Target, a tetratricopeptide repeat protein from an unclassified Nostoc: MSYYRSGIASNPDNIQLYHQALTIKPDDEQIHLQLGNALVRQNRFDDAIATYQTALQFHPENFEIHLELAKTLEEWH

Starting antibody Fv: VH: QVQLVQSGSELKKPGASVRISCKASGYTFTDYWMNWVRQAPGQGLEWMGWIYPEFGLTTYAQAFTGRFVFSLDTSVNTAYLQINSLEAGDTAVYYCARRLDKKTFGLAYWGQGTLVTVSS VL: QSALTQPPSASGSPGQSVTISCTGTSSDIGAYDFVSWYQQHPGSAPKLIIYEVSKRPSGVPDRFSGSKSGNTASLTVSGLQAEDEADYYCSSYDISTGLVFGGGTKLTVL

Here is the predicted structure of the unmutated complex.
């Protein structure tokens, strides 16, 4: 797991690293948040929405994820 | 050209499992979420959730967290819905559906539906 | 109980207009312009006829129109034809729950 976190820190726009990390720990809220944020930077707003929604299934009280989702929905629309 | 073709109807006993397939064609399978929608006999539509094919990430509507499992096989452009520990209340038509485009939630492309009947 | 409230039935004569309401909350219809409408004939899959409140997919006649005001969306079917007899469902998006459907309205053409 720390291998993927280090790779993500060095390559925050490499979507495949997030996928690999979430295969190992599918409920990691920071990896979901960072993946969603990376997708937003790439203008993949709909994919970011799906990512944030999945994260909220694991962490329904996470205010930061709710905020990023709301911002992304406004930007998408 | 977008087509979603589902597996045939199923007759099951309570406690069994079923797996419904939804084979997609006419588009890049990994570009779009696959939605699942349930319709019990004589009832309305229920959104069950979606699966994001690029990563296999799933979102389940609250009523469908548990016995319902979405999965994919991207090598054959197919989405799956598995229902475990079937109950009589699971008797319904199950649809797979895809959004019109990447800018809306509107579901433009639907499978023909798969009837699952759970009877003792 | 459906998340969005629709009248269970509506009716009109050929050539008339009928409006079907879909009432949600400030967290779904009131918050976003993600309203869709589906037509379903018996034995068939639903067909998308309106998306994003008022847009029509290609091939849907302009006698189907949509709007919203506050927490209520409306589908208007003008110039009613016998083929319009079907069930109609609205849908929207709620940030906490995802996609939501109305309970459906059976439209009868008299």
């Amino acid at each position: 797991m720390s291998y993927y976190r280090s790779g993500i820190a060095s390559n925050p726009d490499n979507i495949q690293l997030y996928h690999q990390a979430l295969t190992i720990k599918p409920d990691d809220e920071q990896i979901h948040l960072q993946l969603g944020n990376a997708l937003v930077r790439q203008n993949r707003f709909d994919d970011a929405i799906a990512t944030y929604q999945t994260a909220l299934q694991f962490h329904p009280e996470n205010f930061e994820i709710h905020l990023e989702l709301a911002k992304t929905l406004e930007e998408w629309h | 050209q977008v087509q979603l073709v589902q597996s045939g109807s199923e007759l099951k006993k309570p406690g069994a499992s079923v797996r419904i397939s939804c084979k997609a064609s006419g588009y890049t399978f990994t570009d779009y979420w696959m939605n699942w929608v349930r319709q019990a006999p004589g009832q309305g539509l229920e959104w069950m959730g979606w699966i994001y094919p690029e990563f296999g990430l799933t979102t389940y509507a609250q009523a469908f967290t548990g016995r319902f499992v979405f999965s994919l096989d991207t090598s054959v452009n197919t989405a799956y819905l598995q229902i475990n520990s079937l109950e009589a209340g699971d008797t319904a038509v199950y649809y797979c559906a895809r959004r019109l485009d990447k800018k809306t939630f509107g579901l433009a492309y639907w499978g023909q539906g798969t009837l699952v009947t759970v009877s003792s | 109980q459906s998340a969005l409230t629709q009248p269970p039935s509506a009716s009109g004569s050929p050539g008339q207009s009928v409006t079907i309401s879909c009432t949600g909350t400030s967290s779904d219809i009131g918050a976003y312009d993600f309203v869709s409408w589906y037509q379903q004939h018996p034995g068939s899959a639903p067909k998308l006829i309106i998306y994003e409140v008022s847009k029509r997919p290609s091939g849907v006649p302009d006698r189907f129109s949509g709007s919203k005001s506050g927490n209520t969306a409306s589908l208007t079917v003008s110039g009613l034809q016998a083929e319009d007899e079907a069930d109609y469902y609205c849908s929207s998006y709620d940030i906490s729950t995802g996609l939501v459907f109305g309970g459906g309205t059976k439209l009868t053409v008299l």

The site was largely helical. The heavy chain covered a hydrophobic patch around L35, a charged cluster of R44, D46 and D47, and the stretch from A50 to Q57, while both chains met L73 and W76. Binder residues carry H: (heavy) or L: (light), target residues have no prefix, and numbering is sequential along each chain. All structures and outcomes were computed, not measured. Each variant was compared with the parent, the best design up to that point.

## Variant 1

The changes were W to L at H:33, Y to F at H:52 and K to P at H:103. H:W33 had rested on D46 and A50, H:Y52 had hydrogen-bonded to R44 and D47, and H:K103 had grazed W76. The variant ranked worse. H:P103 packed against W76, but H:L33 lost D46, H:F52 lacked the hydrogen-bonding hydroxyl, and the H:K102 salt bridge to D46 disappeared. A looser hold on the charged cluster was the likely cost.

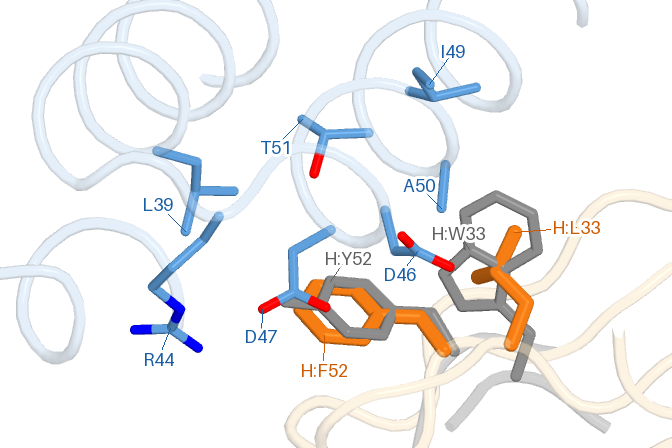
H:Y52F and H:W33L near R44, D46, D47 and A50, with old side chains gray, new ones orange and target residues blue. Here and below, any dashes link polar atoms that lie close in one sampled model; the description keeps to bonds found in a majority of the models.

## Variant 2

This variant changed F to I at H:55, which had contacted I15, H19 and L35, and S to R at L:96, which had brushed H66. It ranked about level with the parent, which was retained. H:I55 lost I15 but made a backbone hydrogen bond to H19, and L:R96 lay against H66. These gains may have offset losses that included both H:K102 salt bridges.

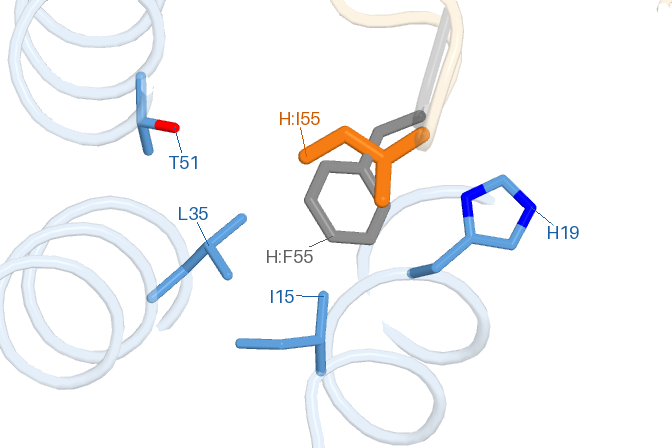
H:F55I beside I15, H19 and L35.

## Variant 3

The changes were Y to H at H:52, the partner of R44, D47 and A50, and Y to W at L:32, which had touched L73. The variant outperformed the parent in silico and replaced it. H:H52 kept the hydrogen bond to D47, while L:W32 spread across A70, L73 and E74. The larger ring probably buried more helix surface, although neither change was tested alone.

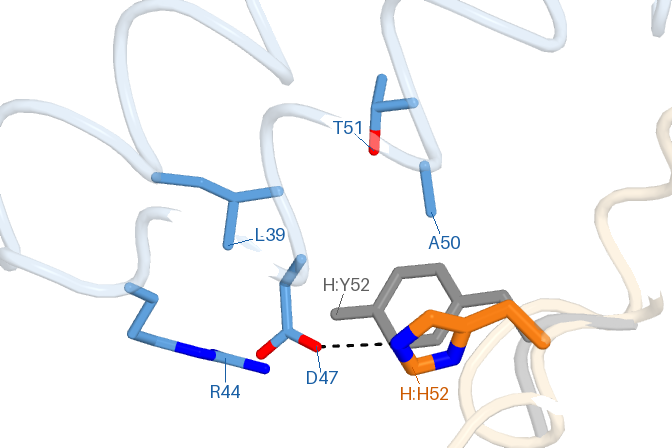
H:Y52H near R44, D47 and A50.

## Variant 4

Three neighbors changed: L to F at H:57, T to I at H:58 and T to Y at H:59. The leucine had contacted T51 and T54, both threonines had hydrogen-bonded to T54 (H:T58 through its backbone), and H:T59 had also met Q53. The variant ranked higher and became the parent. H:F57 additionally reached L22, H32 and L35, the H:I58 backbone bonded to Q57, and H:Y59 lay along Q53 and Q57. Broader aromatic packing plausibly outweighed the lost bonds to T54.

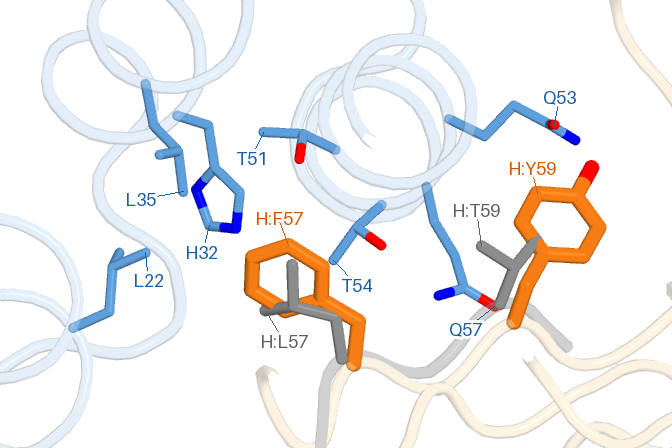
H:L57F and H:T59Y among L22, H32, L35, Q53, T54 and Q57.

## Variant 5

The changes were F to G at H:55, Y to Q at H:59 and R to N at H:99. The original residues had, respectively, covered I15, H19, L35 and L39, lain along Q53 and Q57, and formed a salt bridge with D46. This was a far poorer predicted binder, with no reliable placement on the target. Removing two rings and a charge probably weakened several anchors at once.

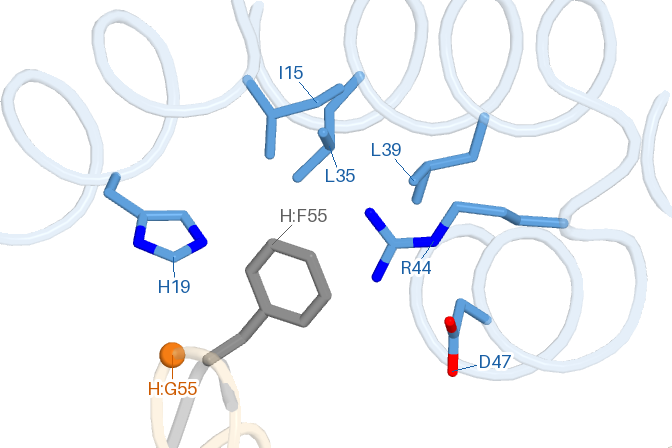
H:F55G, overlaid on the parent's pose, near I15, H19, L35 and L39.

## Variant 6

The light chain received F to G at L:34 and I to Y at L:95. L:F34 had contacted L73, W76 and H77, and L:I95 had contacted H66, L69, A70 and L73. The variant ranked far lower. The glycine made no lasting contact, and the tyrosine only skimmed L69 and L73. The likely cause was lost hydrophobic packing on both sides of L73.

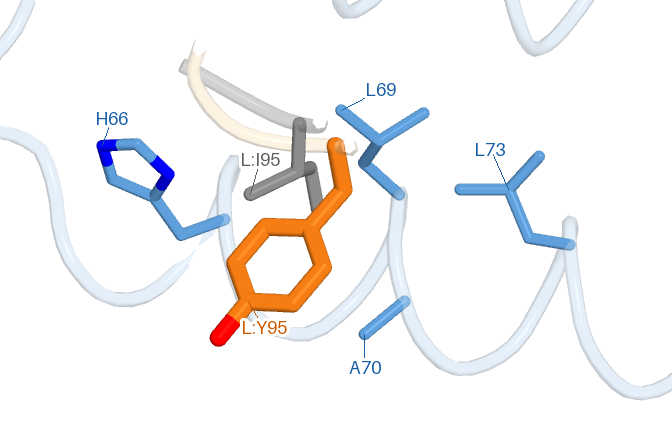
L:I95Y beside H66, L69, A70 and L73.

## Variant 7

This variant combined H to D at H:52, F to G at H:57 and K to G at H:103. The histidine had bonded to D47, the phenylalanine had filled the patch around L22 and L35, and the lysine had grazed W76 and H77. It underperformed by a wide margin in silico, and its pose was uncertain. Aspartate would be expected to repel D47, and glycine at H:57 to leave the patch uncovered.

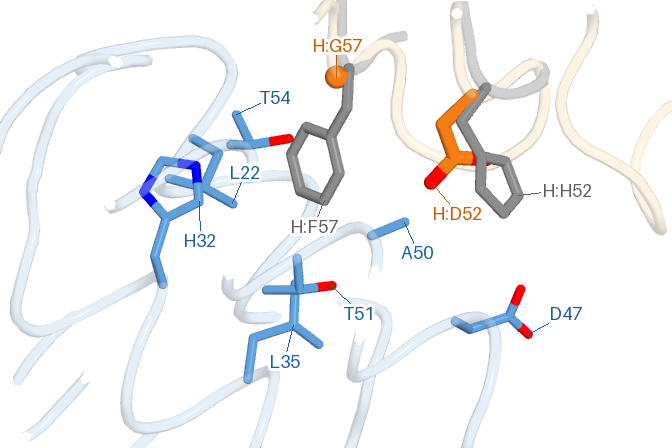
H:F57G and H:H52D, overlaid on the parent's pose, near L22, L35, D47 and T54.

## Variant 8

The changes were F to K at H:55, on the I15, H19, L35 and L39 patch, and W back to Y at L:32, on A70 and L73. The variant ranked much worse. H:K55 found no stable partner, and L:Y32 reached only L73. Because tyrosine had served at L:32 in earlier designs, placing a charge on the hydrophobic patch seemed the larger problem.

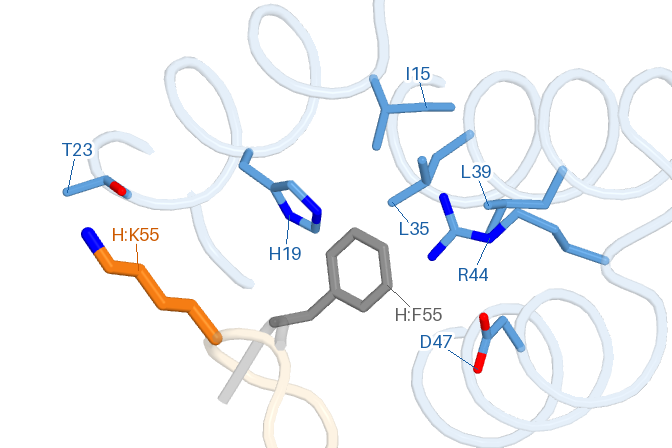
H:F55K near I15, H19, L35 and L39.

## Variant 9

Here F changed to V at H:57, which had spanned L22, H32, L35, T51 and T54, and K to D at H:103, at the fringe of W76 and H77. The result was a much poorer predicted binder with no dependable pose. Valine was probably too short to span the patch, and the charge reversal may have disturbed the loop that engaged D46.

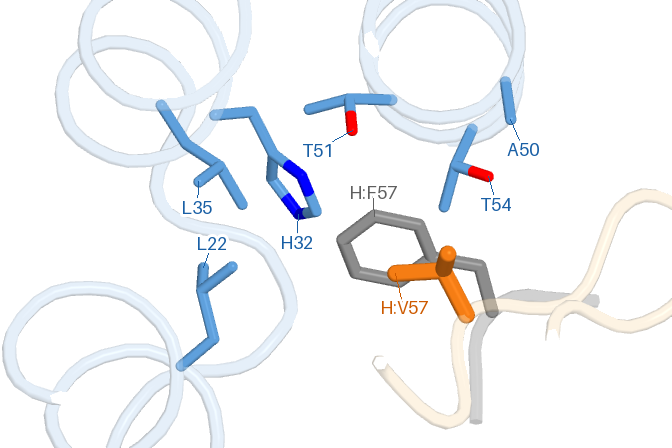
H:F57V among L22, H32, L35, T51 and T54.

## Variant 10

The changes were I to A at H:58, whose backbone had bonded to Q57, and F to Y at H:105, which had rested on L73 and W76. The variant ranked lower. H:A58 scarcely met Q57, H:Y105 kept W76 but lost L73, and L:W32 lost A70. The added hydroxyl may have fitted poorly in this nonpolar spot, though the lost backbone bond could also have contributed.

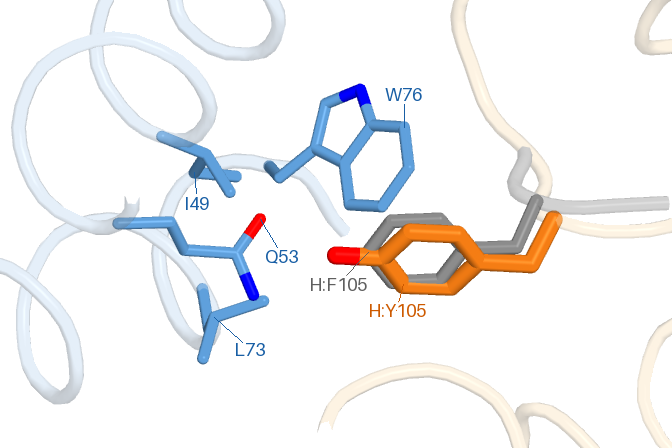
H:F105Y near I49, L73 and W76.

## Variant 11

This variant changed K to R at H:102 and Y to P at L:93. The lysine had paired with D46 and made a backbone bond to W76, and the tyrosine had contacted Q53 and L73. It ranked far worse. H:R102 bridged both D46 and D47, but approached the like charge of R44 and lost the W76 bond. L:P93 had no persistent contact, and L:F34 and L:I95 lost some packing, suggesting that proline unsettled the light-chain surface.

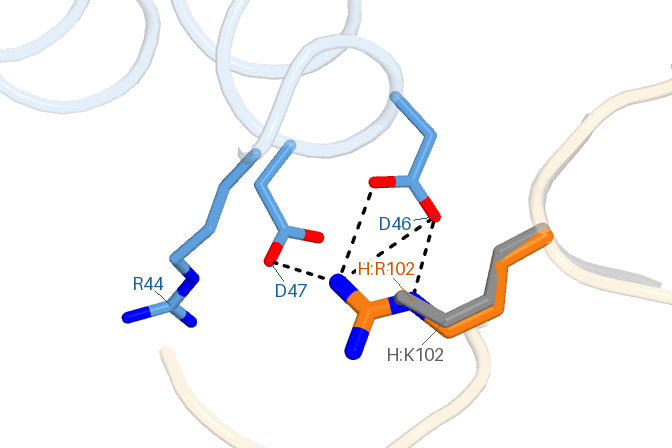
H:K102R beside R44, D46 and D47.

## Variant 12

The changes were Y to V at H:59, F to W at H:105 and E to D at L:52. These positions had touched Q53 and Q57, L73 and W76, and H77, respectively. The variant underperformed in silico. H:V59 kept both glutamines, though the neighboring H:I58 bond to Q57 was lost. H:W105 traded L73 for I49, and the shorter L:D52 fell away from H77. Several small losses probably added up.

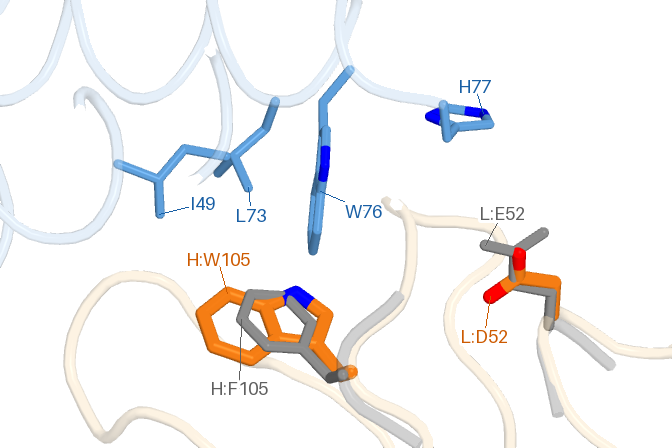
H:F105W and L:E52D near I49, L73, W76 and H77.

## Variant 13

The changes were W to R at H:33, which had rested on D46 and A50, and K to Q at H:103, which had brushed W76 and H77. The variant ranked far lower. H:R33 formed a salt bridge with D46 and a hydrogen bond to Q53, but H:K102 lost its own bridge to D46. H:Q103 remained peripheral. Arginine may simply have competed for an already paired aspartate while giving up the ring's flat surface.

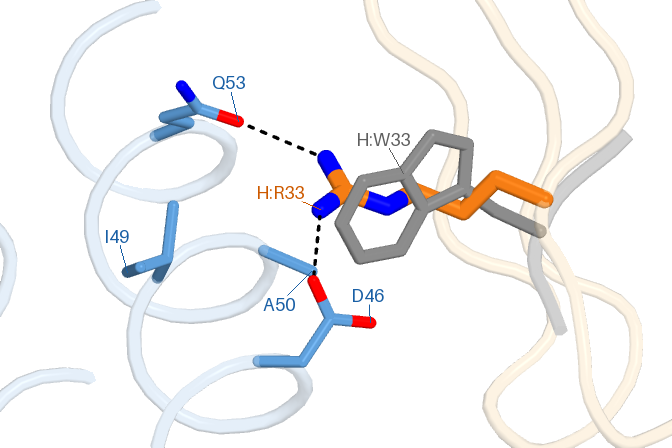
H:W33R near D46, A50 and Q53.

## Variant 14

This variant changed E to H at H:54 and T to W at H:104. The glutamate had formed a salt bridge with R44 despite lying near D47, and the threonine had grazed W76. It was a far poorer predicted binder and could not be placed with confidence. Loss of the R44 pairing or crowding by tryptophan could each have been responsible.

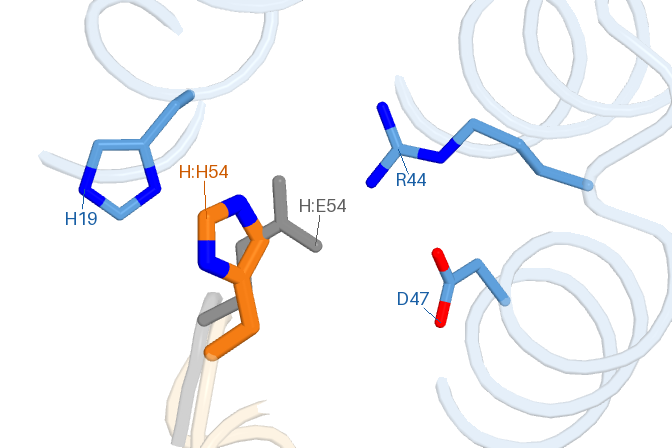
H:E54H near H19, R44 and D47.

## Variant 15

The changes were H back to Y at H:52, the partner of D47, and Y to Q at H:59, which had lain along Q53 and Q57. The variant ranked much worse and had no reliable pose. Tyrosine had worked at H:52 in the starting design, and H:Q59 also appeared in variant 5, so suspicion fell on the glutamine. Since threonine and valine there had allowed a pose, the contacts did not explain the size of the drop.

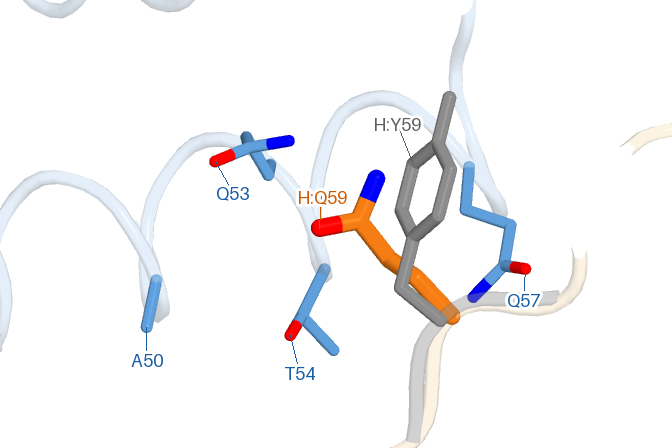
H:Y59Q, overlaid on the parent's pose, near Q53, T54 and Q57.

## Final design and target preferences

The best design was variant 4: VH: QVQLVQSGSELKKPGASVRISCKASGYTFTDYWMNWVRQAPGQGLEWMGWIHPEFGFIYYAQAFTGRFVFSLDTSVNTAYLQINSLEAGDTAVYYCARRLDKKTFGLAYWGQGTLVTVSS VL: QSALTQPPSASGSPGQSVTISCTGTSSDIGAWDFVSWYQQHPGSAPKLIIYEVSKRPSGVPDRFSGSKSGNTASLTVSGLQAEDEADYYCSSYDISTGLVFGGGTKLTVL

It carried H:H52, H:F57, H:I58, H:Y59 and L:W32, ranked far better than the start, and had a confidently predicted interface.

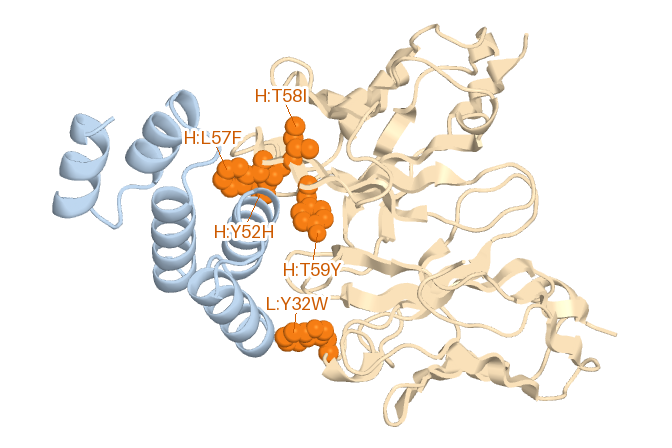
The final complex, with the target pale blue, the binder pale orange and side chains that differ from the start as orange spheres.

Because changes always came in groups, preferences at single positions remain inferences. The predictions favored large hydrophobic side chains over the L35 patch: phenylalanine at H:57, and phenylalanine or possibly isoleucine at H:55. Along A50 to Q57 they favored H:W33, H:Y59 and backbone hydrogen bonds to Q57. Around L73 and W76 they favored close packing by H:F105, L:W32, L:F34, L:Y93 and L:I95.

The charged cluster was best served by complementary partners: H:E54 for R44, H:R99 and H:K102 for D46, and a hydrogen-bond donor such as H:H52 for D47. The predictions disfavored variants that put glycine, proline or much shorter side chains at packing positions, charge on the hydrophobic patch, an acid at H:52 or glutamine at H:59. Extra salt bridges did not rescue variants that gave up aromatic packing.